# Reading antibody Fv edits against B9LUV3

The target is the protein with UniProt accession B9LUV3.

Target sequence: MVSLGLVVARFNDSVTEPMAEAAREAATDRDAVIVDEVSVPGAYDSPLAADRLARRDDVDAVAVVGAIVTGDTDHDHVIASATADKLTQVSLDRDTPVTFGVSGPGMSGAEARERIDKGADAAEAAIDLADELD

Starting Fv: VH: QVQLVQSGAEVKKPGASVKVSCKGSGYTFTRYFMHWVRQAPGQRLEWIGQIKPGESNTVYNQKFKGRVTLTVDISASTAYMELSSLRSEDTAVYYCARGKWTYRTGDYMDVWGQGTLVTVSS VL: DVVMTQSPLSLPVTPGEPASISCRSSQSLLWDRGKTYLNWYLQKPGQSPQLLIYGISNTFSGVPDRFSGSGSGTDFTLKISRVEAEDVGVYYCMQHTHYPNTFGQGTKVEIK

Here is the predicted structure of the unmutated complex.
Amino acid sequence: MVSLGLVVARFNDSVTEPMAEAAREAATDRDAVIVDEVSVPGAYDSPLAADRLARRDDVDAVAVVGAIVTGDTDHDHVIASATADKLTQVSLDRDTPVTFGVSGPGMSGAEARERIDKGADAAEAAIDLADELD
Amino acid sequence: QVQLVQSGAEVKKPGASVKVSCKGSGYTFTRYFMHWVRQAPGQRLEWIGQIKPGESNTVYNQKFKGRVTLTVDISASTAYMELSSLRSEDTAVYYCARGKWTYRTGDYMDVWGQGTLVTVSS
Amino acid sequence: DVVMTQSPLSLPVTPGEPASISCRSSQSLLWDRGKTYLNWYLQKPGQSPQLLIYGISNTFSGVPDRFSGSGSGTDFTLKISRVEAEDVGVYYCMQHTHYPNTFGQGTKVEIK
């Protein structure tokens, strides 16, 4: 049984709340348990929350869900790249799987709705990694 | 009480534009999508598009792309639908409806405006 | 576009008797991870549409329990266990699994 930490960004909650719901369902379907959820303002704020969860002895992996919904701007790409880089560093530093389910950058609202499954994918990937690397 | 109040009926000539307003009250305007749906005489309901106030989350039915624009005025809690290059087949009652999308159950349009008749005739 | 086909298009009923309305989609309404998004609306004479059923089978707040929805894939049904005079109007199914969201033709229920 894999114990997950879940980080949910609040920015664009019309996308991120469904992504989190999908992640929770995926965890339940895999007989995993989410031992804690942390809500953060935006995806860029997720590395600190992921680090705090990954430090816990009762957390086997962390899934992060967030959205960067708007035009394809340099700022959106910088946020996505910086976040992914720091989440990868958290994973390496804590020897703990950390996955990042994101809708964006450059996604329209219609594209984001169609990609809500990324939340479930992030949870499943975290579970798969915890099982494989244990 | 949750209420959506639309602007009054309009008569337009082909080629003109119309802008219908929908004022919401009794709820937090930015927490819900606003949908637009029309019904031509004797015809089925037809979805035009949706907009989420405060987000870049607008979706149009491709049938109307290039002719329809959905906007909001958050300070006035009012949504707008503008349809340009009007044709006689655009004669219909136009409805606004608020909706909330969830992963479990999808979108449900729980409160509808009273409808706005737009008549396009030469 | 997903075409929604309702049957029958006209349904005269006697009060107290059951009624059943079929809705068929031109393609599967199964979306990501088994989700299907299909609603039923009632448009009473001279009124705006009102929500009855969402997510195939969930009865909206204030809707009498004589209304029920069922189905999967491409085939969906609205049932009224005992029709009352206030149930007259046009019933629409609507899918929002695939953009653009689309409605059926409507089924006109009336007292005979």

All structures and outcomes here are computed predictions, not laboratory measurements.

## CDR-H3 and the patch around target P18

Round 1 is H:W101→F (H: and L: mark the binder's heavy and light chains, each numbered sequentially; target residues have no prefix). Compared with the starting Fv, the predicted binding outcome is a gain. Both rings rest against P18, R113 and I116, so the contacts alone don't explain the difference. The smaller ring may simply fit better between proline, isoleucine and the aliphatic part of arginine. This variant becomes the parent sequence, the best design so far and the base for further edits.

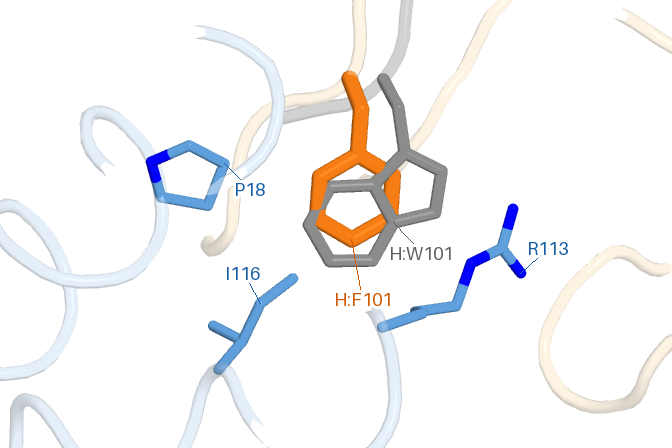
H:W101→F beside P18, R113 and I116, with the old side chain gray, the new one orange and target residues blue. Only one of the repeated predictions is pictured each time, with dashes for its possible hydrogen bonds; the discussion ignores those that don't recur across predictions.

Round 2 combines H:F101→E/H:Y103→L/L:Y99→E, which in silico should sharply lower affinity. In the parent sequence, H:F101 covers the P18 patch, H:Y103 lies across P18, E21, A22 and I116, and L:Y99 touches A110 and hydrogen-bonds to R113. The variant has no reliable placement. Removing aromatic surface while adding acids near an acidic target is a plausible cause, though no single edit can be blamed.

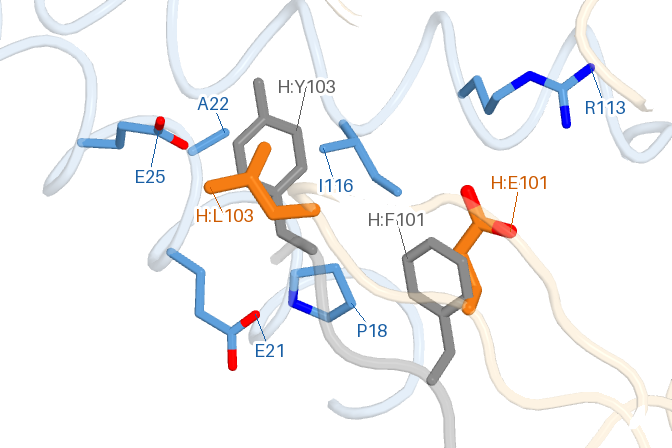
H:Y103→L/H:F101→E with target P18, E21, A22, E25, R113 and I116.

## The basic residues of CDR-L1

Round 3 makes L:R33→Q, and the binder likely ranks far below the parent sequence. The arginine lies against A120 and forms salt bridges with D121 and E124; with glutamine, the binding mode becomes uncertain. Glutamine can hydrogen-bond but is shorter and neutral, which suggests that charge and reach matter here.

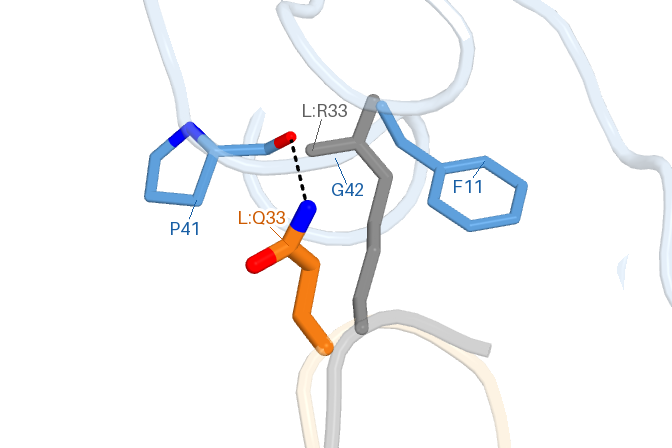
L:R33→Q, with the old binder laid onto the new pose and target F11, P41 and G42 drawn.

Round 4 is L:K35→Q, and the predicted outcome against the parent sequence is a large loss. The lysine pairs with E25, and without it the Fv again has no well-defined position. A neutral amide apparently cannot stand in for that salt bridge. Both basic residues stay.

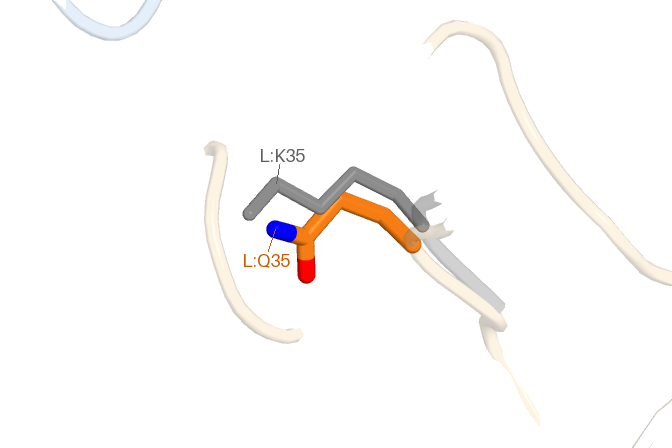
L:K35→Q, with the old binder laid onto the new pose and no target residue near enough to draw.

## CDR-H2, CDR-L3 and their neighbors

Round 5 brings H:S56→T/H:R104→Y/L:N101→H, which in silico should greatly reduce affinity. Beforehand, H:S56 only grazes N12, V69 and T70, H:R104 hydrogen-bonds to E21 through its backbone, and L:N101 just brushes R113. Afterward, no dependable complex emerges. These modest contacts don't explain so large a drop. Losing a positive charge near E21 might contribute, but that edit is not tested alone.

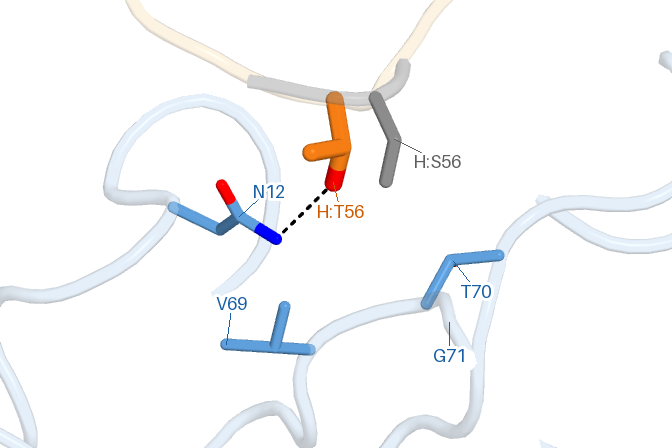
H:S56→T with target N12, V69, T70 and G71.

With L:Y99→E/L:N101→F in round 6, the binder likely ranks below the parent sequence. L:E99 still touches A110 but gives up the tyrosine's packing and hydrogen bond with R113, and no salt bridge replaces them. L:F101 now leans on R113. Across the interface, H:F33 and H:K52 lose S14, while hydrogen bonds appear to S108, G109 and D117. The tyrosine's hold on R113 may be what is missed, although the edits can't be separated. Neither is kept.

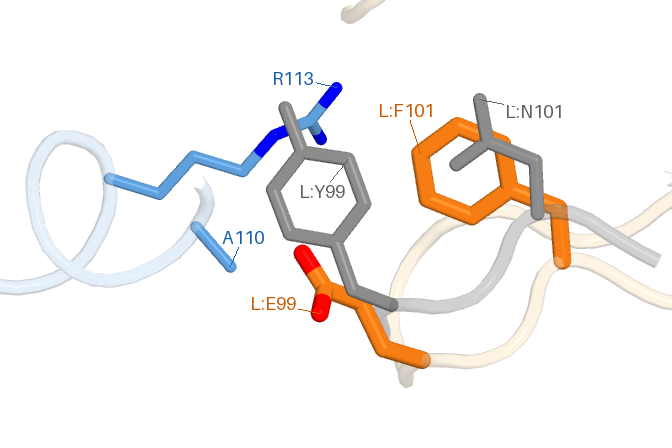
L:Y99→E/L:N101→F with target A110 and R113.

Round 7 is H:K52→Y/L:D32→S/L:N101→Y, and the predicted outcome relative to the parent sequence is a gain. H:Y52 trades the lysine's salt bridge to D13 for a hydrogen bond and rests against D13 and S14. L:S32 replaces a carboxylate close to the like-charged D117 with a hydroxyl that hydrogen-bonds to it. L:Y101 makes a hydrogen bond to R113, which the asparagine hardly reaches. Elsewhere, H:K100 gains a salt bridge with E17.

Each change is chemically reasonable, so the credit belongs to the set. All three edits enter the parent sequence.

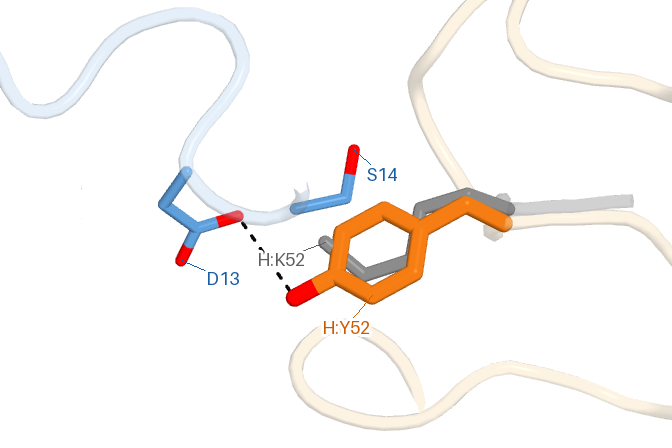
H:K52→Y with target D13 and S14.

## The heavy chain along target S14 and P18

Round 8 makes H:F33→Q, which in silico probably lowers affinity, though the call is uncertain. Phenylalanine sits against S14, whereas glutamine only skims it. The salt bridges from H:R31 and H:K100 to E17 disappear, as does the packing of H:Y52 against D13, while H:N57 and H:V59 pick up M107. A ring here may help seat the neighboring loops. The edit is not carried forward.

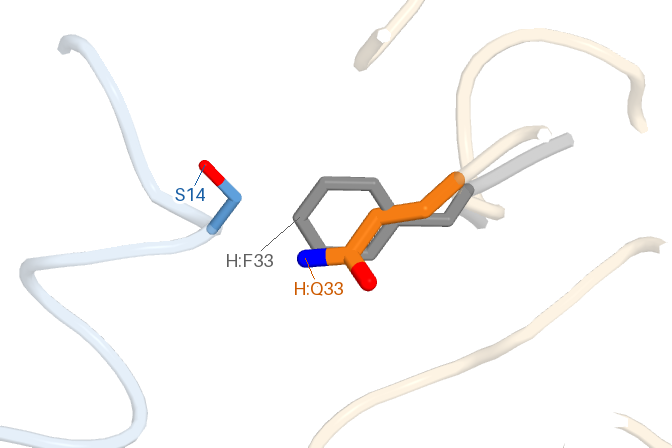
H:F33→Q with target S14.

With H:N57→T in round 9, the binder likely ranks far below the parent sequence. Asparagine hydrogen-bonds to S14. Threonine instead touches S108 and bonds to the backbone of G109 and A110, and the Fv shifts. That move breaks the H:R31 salt bridge with E17, the H:F33 contact with S14 and the H:Y52 hydrogen bond to D13. The new bonds seem a poor exchange for the original seating.

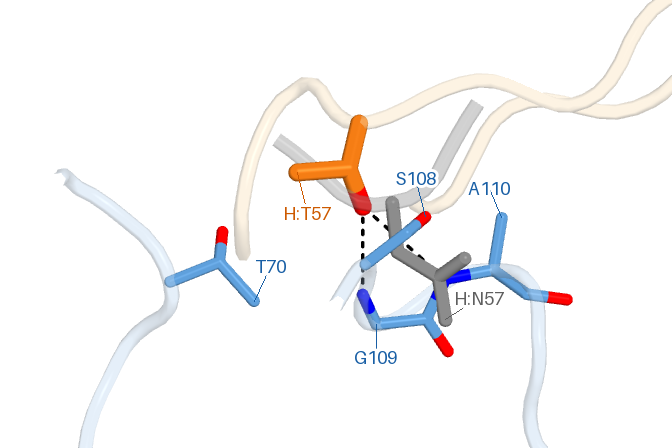
H:N57→T, with the old binder laid onto the new pose and target T70, S108, G109 and A110 drawn.

Round 10 is H:F101→G, and the predicted outcome against the parent sequence is a large loss. Glycine leaves no side chain to cover P18, R113 and I116, and the Fv cannot be placed with confidence. Read alongside round 1, this argues that smaller helps only up to a point: the patch seems to need filling, and glycine may also loosen the loop.

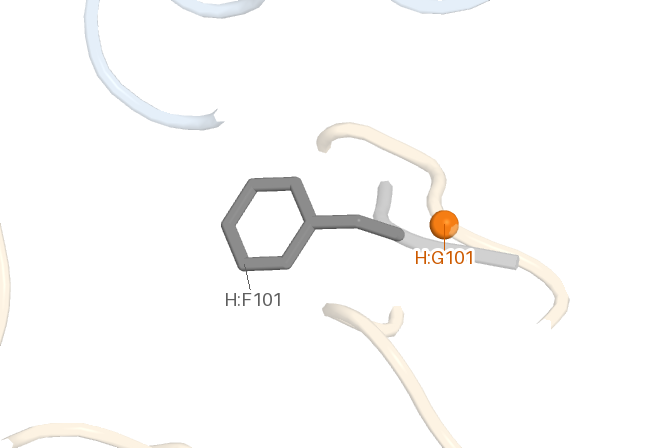
H:F101→G, with the old binder laid onto the new pose and no target residue within drawing range.

Round 11 makes H:F33→W, which in silico should raise affinity. Tryptophan keeps the contact with S14, while H:V59 gains A110 and L:W31 loses R113. That exchange doesn't clearly account for the improvement, but a preference for a broad aromatic face would fit both this round and the probable loss with glutamine. H:W33 joins the parent sequence.

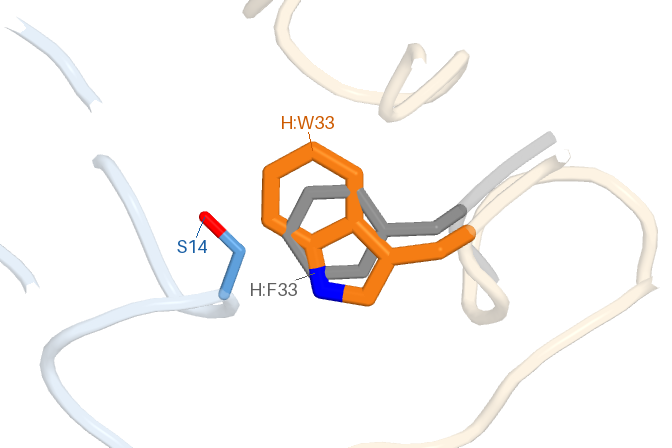
H:F33→W with target S14.

With H:Y52→S in round 12, the binder likely ranks below the parent sequence. Serine hydrogen-bonds to S14 but lacks the tyrosine's bond to D13 and its packing against D13 and S14. H:W33 also leaves S14 for A112 and I116. Tyrosine's bulk and reach may keep this region in register. It stays, although this comparison doesn't isolate its share of the gain in round 7.

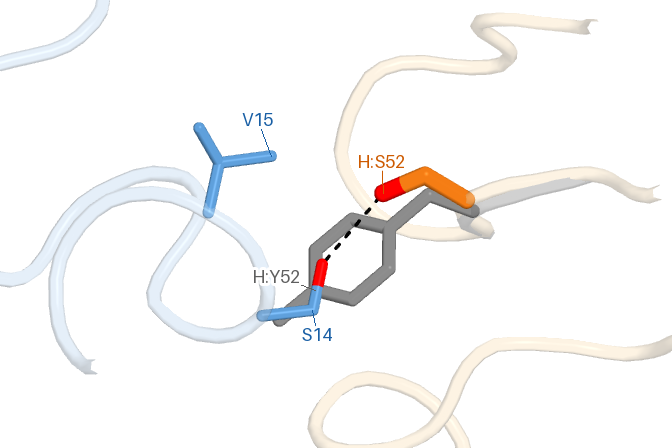
H:Y52→S, with the old binder laid onto the new pose and target S14 and V15 drawn.

## Contacts with target N12 and the R113 helix

Round 13 combines H:E55→W/H:Y103→K/L:H96→Q, and the predicted outcome against the parent sequence is a large loss. H:E55 touches N12 and sits near the like-charged D13. H:Y103 spans P18, E21, A22, I116 and D117, with a backbone hydrogen bond to E21, and the L:H96 backbone bonds to R113. The variant settles into no trustworthy arrangement. As in round 2, losing the broad H:Y103 contact is a reasonable suspect, but the accompanying edits could also be responsible.

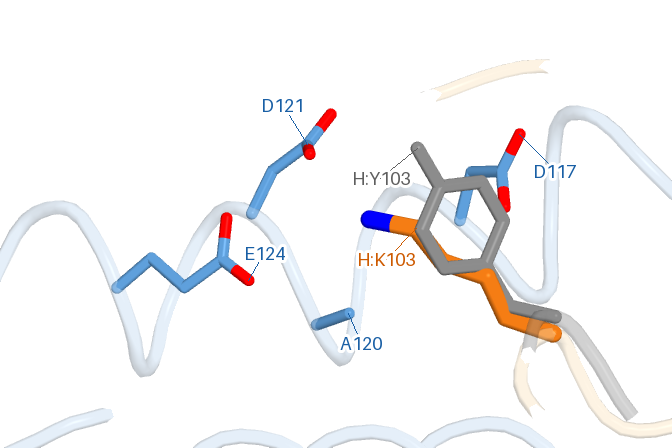
H:Y103→K, with the old binder laid onto the new pose and target D117, A120, D121 and E124 drawn.

Round 14 makes L:W31→N, which in silico should lower affinity. Tryptophan lies against E114, while asparagine finds no lasting partner. L:S32 loses its hydrogen bond to D117, L:R33 swaps its contact with A120 for D117, and H:Y103 comes off P18. The large ring may brace CDR-L1 against the helix, and it is retained.

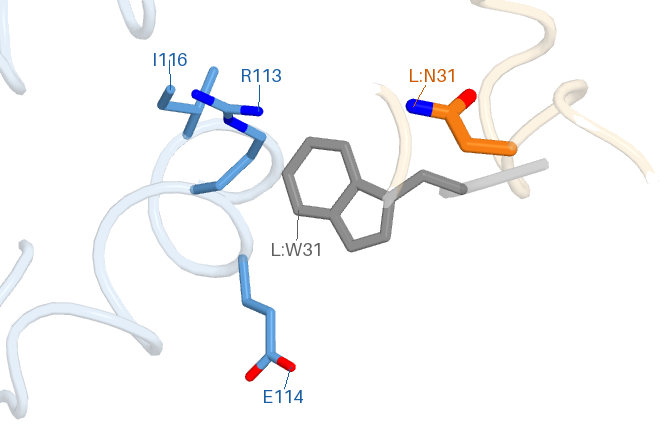
L:W31→N with target R113, E114 and I116.

## The interface as a whole

The best design is the parent sequence from round 11, carrying H:F33→W/H:K52→Y/H:W101→F/L:D32→S/L:N101→Y. It is predicted to bind far better than the starting Fv, with a confidently modelled interface.

Final Fv: VH: QVQLVQSGAEVKKPGASVKVSCKGSGYTFTRYWMHWVRQAPGQRLEWIGQIYPGESNTVYNQKFKGRVTLTVDISASTAYMELSSLRSEDTAVYYCARGKFTYRTGDYMDVWGQGTLVTVSS VL: DVVMTQSPLSLPVTPGEPASISCRSSQSLLWSRGKTYLNWYLQKPGQSPQLLIYGISNTFSGVPDRFSGSGSGTDFTLKISRVEAEDVGVYYCMQHTHYPYTFGQGTKVEIK

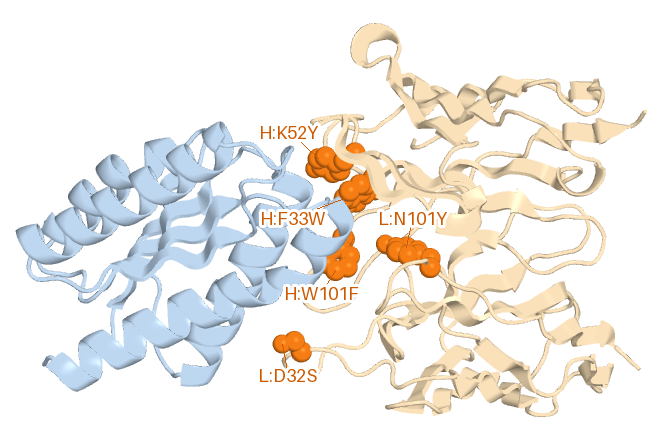
The final complex, with the target pale blue, the binder pale orange and side chains that differ from the start as orange spheres.

The predictions favor aromatic contacts along the target's helices, flanked by positive charges that meet its acids. The strongest single-edit evidence supports phenylalanine at H:101 against P18, R113 and I116, arginine at L:33 for D121 and E124, and lysine at L:35 for E25. Asparagine is also strongly preferred to threonine at H:57, although its bond to S14 is not among the final contacts.

Large rings are favored at H:33 (tryptophan on S14), H:52 (tyrosine on D13 and S14) and L:31 (tryptophan on E114). Support for tyrosines at H:103, L:99 and L:101, and for a neutral serine at L:32 beside D117, comes only from combined edits and is less specific.

On these predictions, avoid neutralizing the CDR-L1 salt bridges, replacing interface rings with small or polar side chains, and accepting new hydrogen bonds that pull the heavy chain away from D13, S14 and E17.